The target is the head-tail joining protein from Nitratidesulfovibrio.

Target sequence: MNLRDRVRADSARIFASPFAVPVAFIPCDGPAISVRGIWREGEQLVDAGDYLQVSSAAISLTVRRADLGHRLPVIGEDRVEFEGAAYTVADVQPKHPDLWEIRLHRRQA

Starting nanobody, numbered sequentially along the chain: QVQLVESGGGLVQAGGSLRLACIASGRTFSVIAVAWFRQAPGKEREFVAAIMQFGGRTYYGESVKGRFTISRDNAKNTVYLQMNRLKPEDTAVYFCAALGDGFDDDSDDPFEWFWGQGTQVTVSS

All structures and binding outcomes here are computed predictions rather than measurements.

## Design 1: three loop positions

In p.Phe29Val/p.Asp105Asn/p.Pro110Arg, only one of the original residues has steady target contacts: Pro110 in CDR3, which rests against the target's His96 and Leu99. Bearing these replacements, the binder is predicted to bind less strongly, and no reliable pose emerges. Trading a compact, rigid proline for a long, charged arginine may be responsible, but the three effects can't be separated.

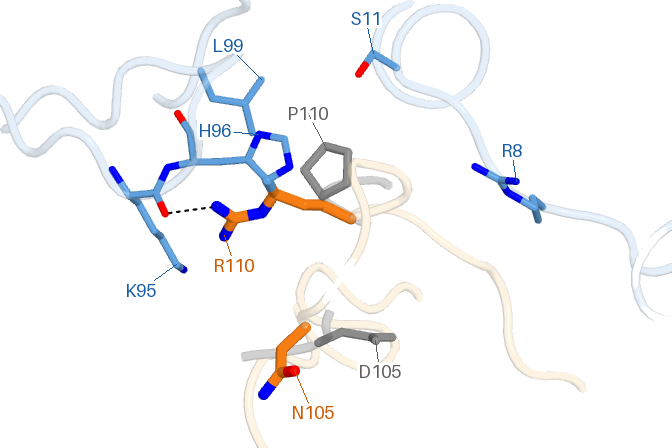
Replacements p.Pro110Arg and p.Asp105Asn near the target's Arg8, His96 and Leu99, with old side chains gray, new ones orange and target residues blue. The close-ups each come from a single predicted structure, whose polar contacts are dashed; the text follows the consensus of the predictions, so the two can differ.

## Design 2: position 109

The replacement p.Asp109Glu lengthens a CDR3 acid that only grazes the target's Arg8 and His96. Against the parent sequence, the best design so far, predicted binding is about the same. The pose shifts and Glu109 settles against Arg8, apparently too small a gain to matter.

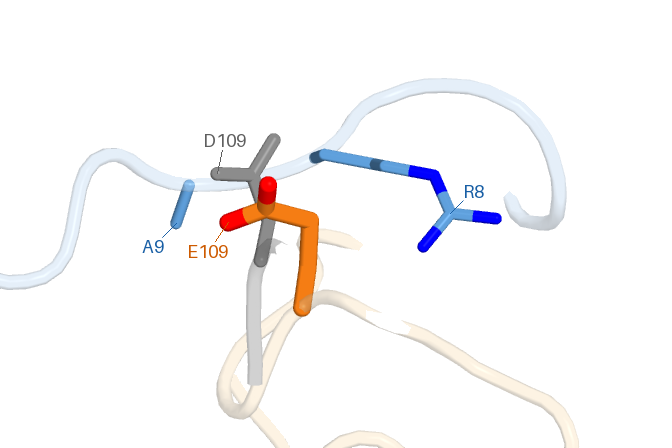
Replacement p.Asp109Glu with the target's Arg8 and Ala9.

## Design 3: position 33

Ala33 in CDR1 touches the target's Phe19, and p.Ala33Pro puts a ring in its place. Here's the takeaway: predicted binding deteriorates. The complex can't be modelled with confidence. Proline restricts the backbone and removes its amide hydrogen, which may distort this part of the loop.

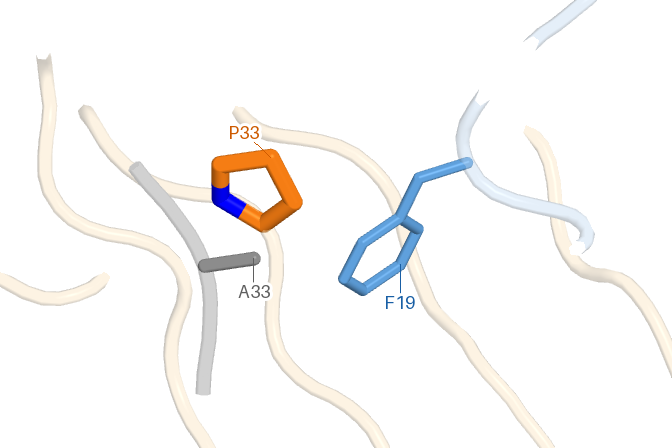
Replacement p.Ala33Pro beside the target's Phe19.

## Design 4: position 103

Next, p.Phe103Gln removes a CDR3 aromatic ring that lies against the target's Lys95 and His96. With this replacement, the binder is expected to bind about as strongly as before. Gln103 makes no lasting contact, which suggests the ring contributes little.

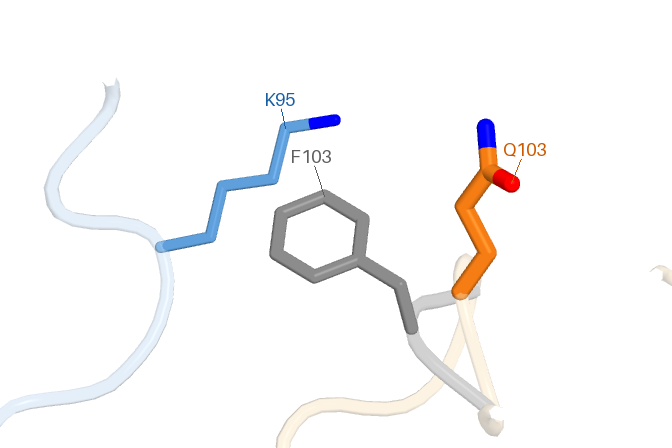
Replacement p.Phe103Gln near the target's Lys95, with the old binder overlaid on the new pose.

## Design 5: position 57

Arg57 in CDR2 forms a salt bridge with the target's Glu83, and p.Arg57Ile makes it hydrophobic. Compared with the parent sequence, this is predicted to be a poorer binder, with no dependable pose. Isoleucine can't pair with an acid, so the lost bridge is the likely cause.

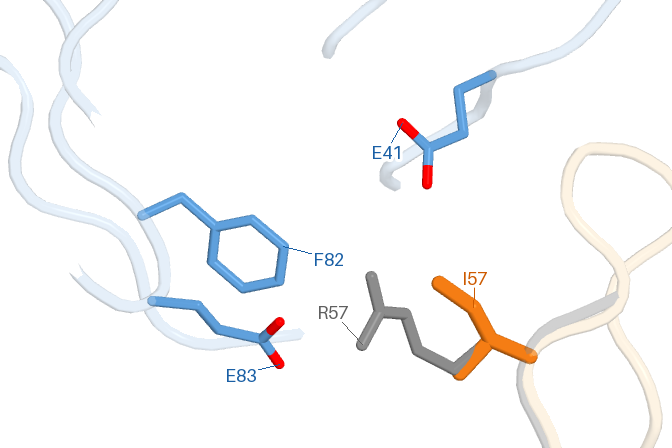
Replacement p.Arg57Ile, overlaid on the earlier pose, with the target's Glu41, Phe82 and Glu83.

## Design 6: two tyrosines in CDR1

The pair p.Phe29Tyr/p.Ala33Tyr changes a residue with no steady contact and the alanine beside the target's Phe19. The upshot is that predicted binding holds steady. Tyr33 keeps the Phe19 contact, and Tyr29 brushes the target's Arg40. The binder's Met52, Ser107 and Phe114 also pick up contacts, to no net benefit. Position 33 seems to have room, so proline's trouble there is probably about backbone shape.

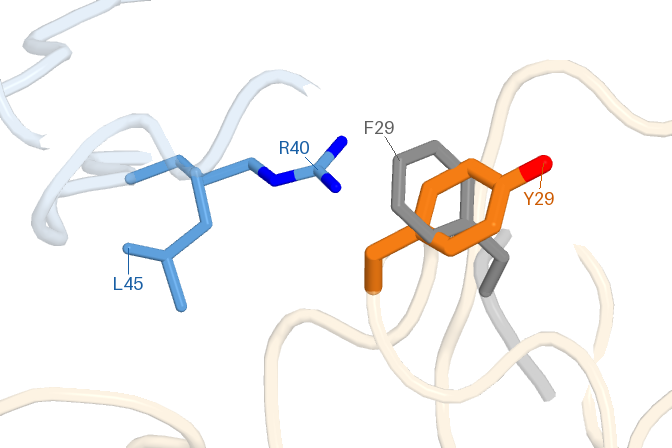
Replacement p.Phe29Tyr with the target's Arg40 and Leu45.

## Design 7: a change in each CDR

In p.Ala35Trp/p.Gly55Lys/p.Trp113Gln, the first two positions have no regular contacts. Trp113 lies against the target's Val7 and Phe19 and makes a backbone hydrogen bond with Val7. Carrying all three, the binder is predicted to bind more weakly and finds no convincing pose. Glutamine could keep the backbone bond but offers much less hydrophobic surface, though either of the other replacements could also be at fault.

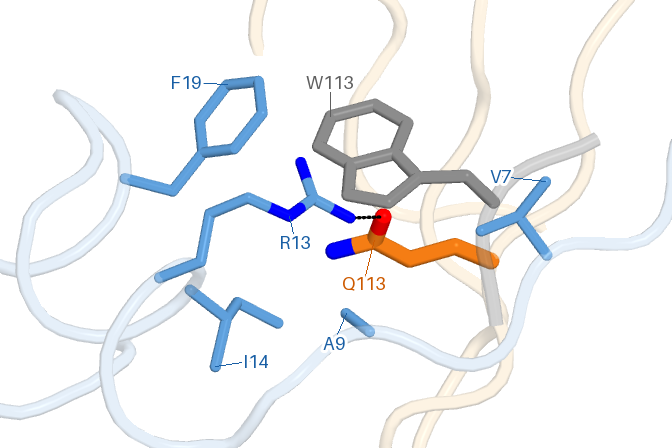
Replacement p.Trp113Gln among the target's Val7, Ile14 and Phe19.

## Design 8: positions 29 and 103

Two aromatic rings go in p.Phe29Ser/p.Phe103Leu: one without steady contacts, and one against the target's Lys95 and His96. Relative to the parent sequence, modelled binding is essentially unchanged. Ser29 stays clear of the target, while Leu103 retains only Lys95. Neither ring appears necessary.

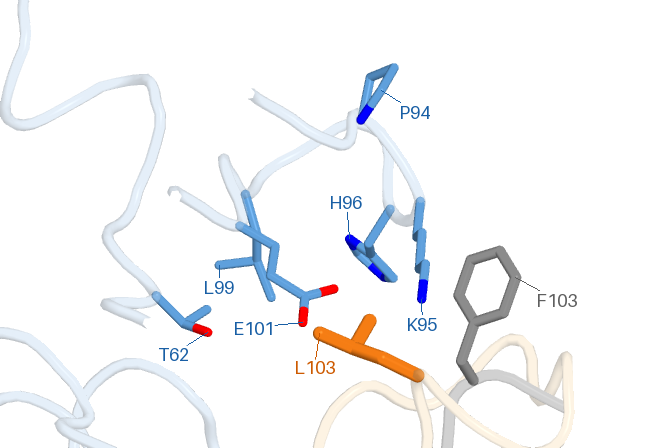
Replacement p.Phe103Leu near the target's Lys95 and His96.

## Design 9: an acid at 103

With p.Phe103Asp, the ring beside the target's Lys95 and His96 becomes a short acid. The takeaway: predicted binding improves, and this becomes the parent sequence.

The pose shifts, leaving Asp103 in faint contact with the target's Arg6. The binder's Phe114 now leans on Arg6, and its Trp115 makes a backbone hydrogen bond with the target's Asp5. Since glutamine and leucine make little difference here, losing the ring is unlikely to be the explanation. Negative charge may suit the nearby basic residues, although Asp103 forms no salt bridge.

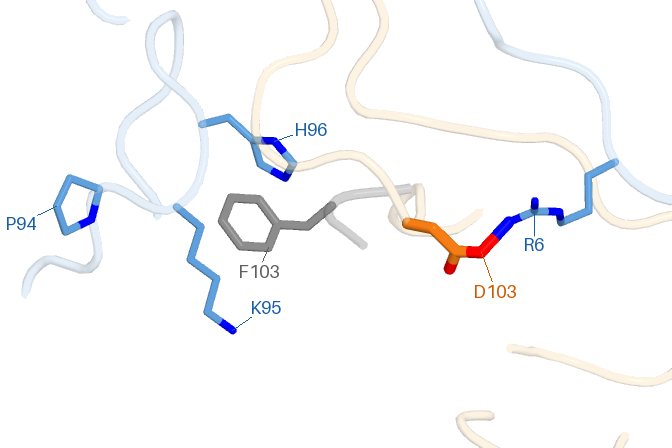
Replacement p.Phe103Asp with the target's Arg6, Lys95 and His96.

## Design 10: position 54

In the new parent sequence, Phe54 of CDR2 meets the target's Trp39, Glu41 and Phe82. Bearing p.Phe54Leu, the binder is predicted to bind with similar strength. Leu54 keeps both aromatic neighbours. As the pose shifts, the binder's Phe29 gains contacts while Phe114 and Trp115 lose their new ones, perhaps an even trade.

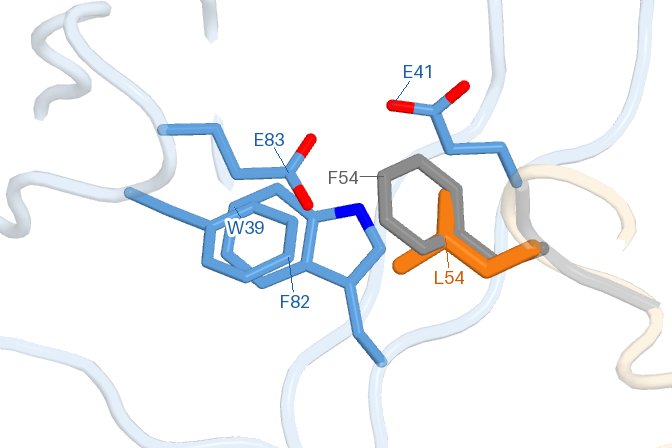
Replacement p.Phe54Leu with the target's Trp39, Glu41 and Phe82.

## Design 11: position 50

The replacement p.Ala50Ser adds a hydroxyl to a CDR2 residue that touches the target's Phe19. Against the parent sequence, it is predicted to leave binding about level. Ser50 just reaches the target's Pro18 in an altered pose. The binder's Arg57 gains a salt bridge to the target's Glu41, while its Glu112 loses one to Arg6. These and other exchanges seem to cancel.

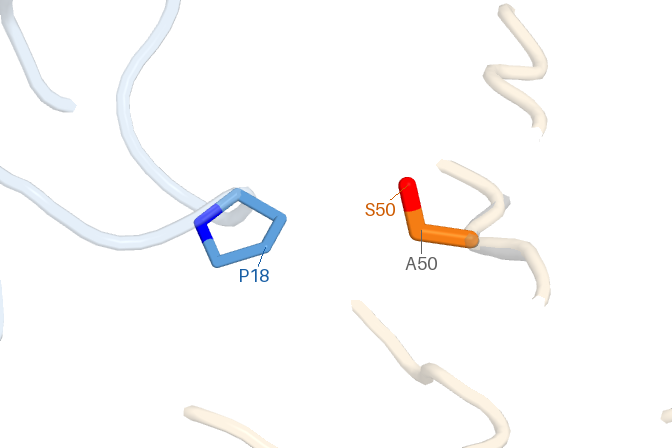
Replacement p.Ala50Ser near the target's Pro18, with the old binder overlaid on the new pose.

## Design 12: position 111

Phe111 in CDR3 nestles among the target's Ser11, Ile14, Phe15, Ile38 and Leu99, and its backbone hydrogen-bonds with that of Ala9. Here's the result for p.Phe111Trp: predicted binding deteriorates sharply. No credible pose remains. This largely hydrophobic pocket probably fits a phenyl ring too closely to accept tryptophan's double ring.

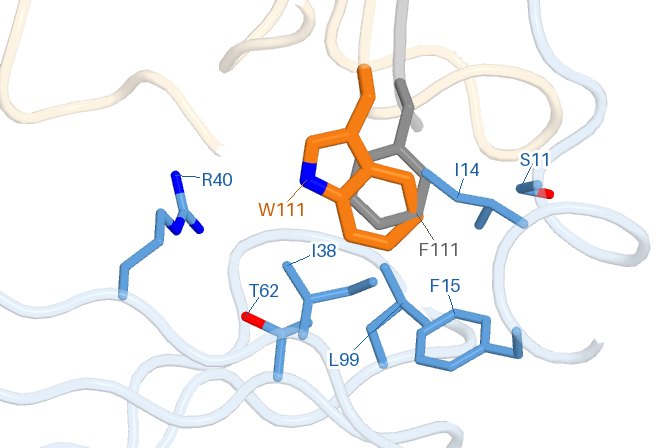
Replacement p.Phe111Trp among the target's Ile14, Phe15, Ile38 and Leu99.

## Design 13: positions 29, 54 and 109

Before p.Phe29Ser/p.Phe54Thr/p.Asp109Glu, Phe29 skims the target's Glu43 and Leu45, Phe54 lies against Trp39, Glu41 and Phe82, and Asp109 touches Arg8. With these replacements, the binder is predicted to bind more strongly, and all three pass into the parent sequence.

Thr54 hydrogen-bonds to the backbone of the target's Trp39 and Glu41, something a phenylalanine side chain can't do. Glu109 forms a salt bridge with Arg8, and Ser29 has no steady partner. The binder's Phe114 and Trp115 lose their contacts with Arg6 and Asp5. Because Ser29 and Glu109 appear in earlier neutral designs, Thr54 is a tempting explanation, but it is never tested alone.

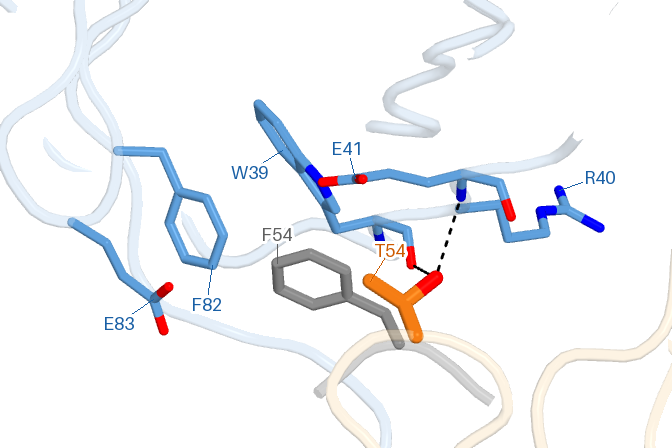
Replacement p.Phe54Thr with the target's Trp39, Arg40 and Glu41.

## Design 14: position 32

Ile32 in CDR1 presses against the target's Ile38 and Arg40, and p.Ile32Ala trims it to a methyl group. Next to the parent sequence, this is predicted to be a much poorer binder, with no trustworthy pose. Alanine probably leaves a gap where the branched side chain meets Ile38.

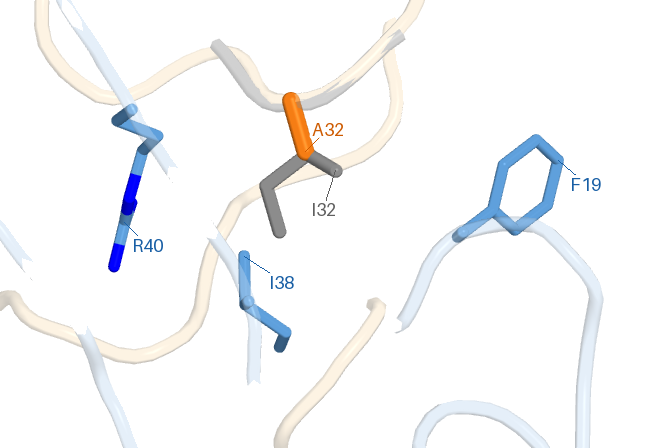
Replacement p.Ile32Ala, overlaid on the earlier pose, with the target's Phe19, Ile38 and Arg40.

## Design 15: positions 53 and 55

The pair p.Gln53Trp/p.Gly55Ile enlarges two CDR2 residues, neither in steady contact with the target. The upshot: predicted binding improves, and both replacements join the parent sequence.

Ile55 reaches the target's Val21, Trp39 and Phe82, a hydrophobic patch that glycine has no side chain to cover. The binder's Thr54 also gains contact with the target's Arg40, and its Ser107 with Pro97. Trp53 has no steady contact, so Ile55 looks the likelier contributor, though Trp53 could be shaping the loop.

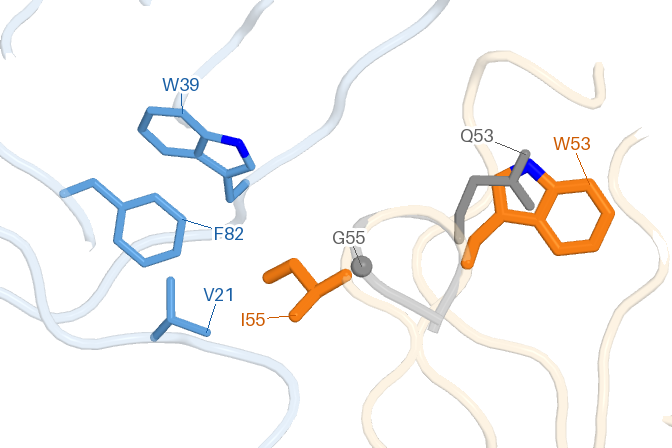
Replacements p.Gly55Ile and p.Gln53Trp with the target's Val21, Trp39 and Phe82.

## Design 16: positions 33, 107 and 112

Three contacting residues change in p.Ala33Pro/p.Ser107Ala/p.Glu112Gly. Ala33 touches the target's Phe19, Ser107 meets Pro97, and Glu112 lies along Arg6 and Val7, forming a salt bridge with Arg6. Bearing these replacements, the binder is expected to bind far less strongly, and its placement becomes uncertain. Pro33 is already unfavorable alone, and Gly112 may add to the damage by removing the bridge and loosening CDR3.

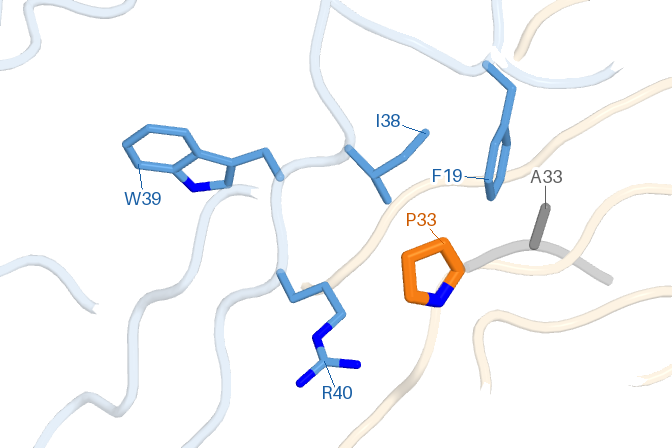
Replacement p.Ala33Pro with the target's Phe19, Ile38, Trp39 and Arg40.

## Design 17: three aromatic positions

In p.Tyr59Arg/p.Phe111Leu/p.Phe114Ile, the outgoing residues are Tyr59 against the target's Pro18, Phe111 in its pocket, and Phe114 against the target's Arg6. Against the parent sequence, the result is predicted to be a far poorer binder.

The pose shifts. Arg59 hydrogen-bonds to the Pro18 backbone, but Ile114 hardly reaches Arg6. Leu111 keeps only the target's Ile14 and loses the backbone bond with Ala9. An underfilled pocket is a plausible cause, although this design doesn't isolate it.

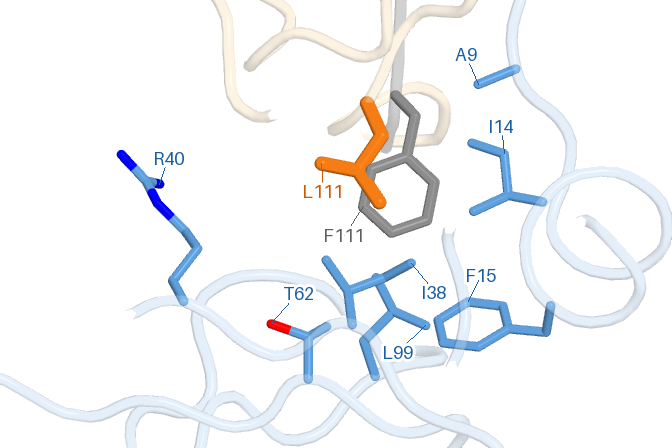
Replacement p.Phe111Leu with the target's Ala9, Ile14, Phe15, Ile38 and Leu99.

## What this target wants

The best overall is design 15, carrying p.Phe29Ser/p.Gln53Trp/p.Phe54Thr/p.Gly55Ile/p.Phe103Asp/p.Asp109Glu. It is predicted to bind far better than the starting nanobody, with moderate confidence in the modelled interface.

Final sequence: QVQLVESGGGLVQAGGSLRLACIASGRTSSVIAVAWFRQAPGKEREFVAAIMWTIGRTYYGESVKGRFTISRDNAKNTVYLQMNRLKPEDTAVYFCAALGDGDDDDSDEPFEWFWGQGTQVTVSS

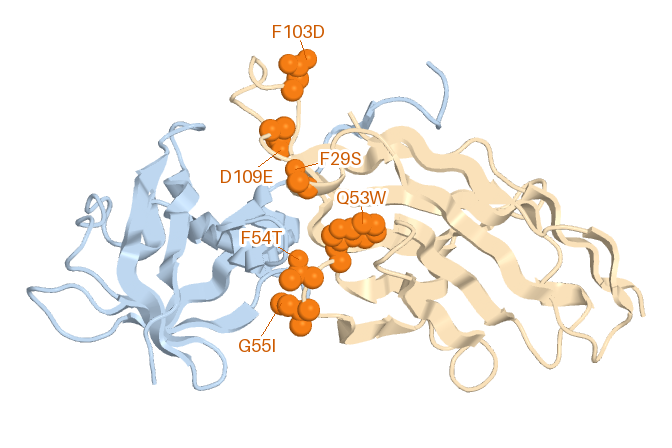
The final complex, with the target pale blue, the binder pale orange and side chains that differ from the start as orange spheres.

The predictions favor a closely fitted hydrophobic core. The binder's Phe111 fills the pocket around the target's Ile14, Phe15, Ile38 and Leu99, its Ile32 covers Ile38, and its Trp113 joins Ala33, Ala50 and Met52 around the target's Phe19. Backbone hydrogen bonds from positions 111 and 113 hold CDR3 to the target's Ala9 and Val7.

In CDR2, they favor a small hydrogen-bonding side chain at 54 beside a hydrophobic one at 55, though each arrives with other replacements. Around the core, they favor complementary charge: Arg57 for the target's Glu83, Asp101 and Glu112 for the target's Arg40 and Arg6, and an acid at 103.

Binder position 29 appears tolerant. The predictions argue against proline at 33, shrinking Ile32, removing the charge at 57 or enlarging Phe111, and the combined designs suggest caution about shrinking Phe111 or replacing Pro110, Glu112 or Trp113.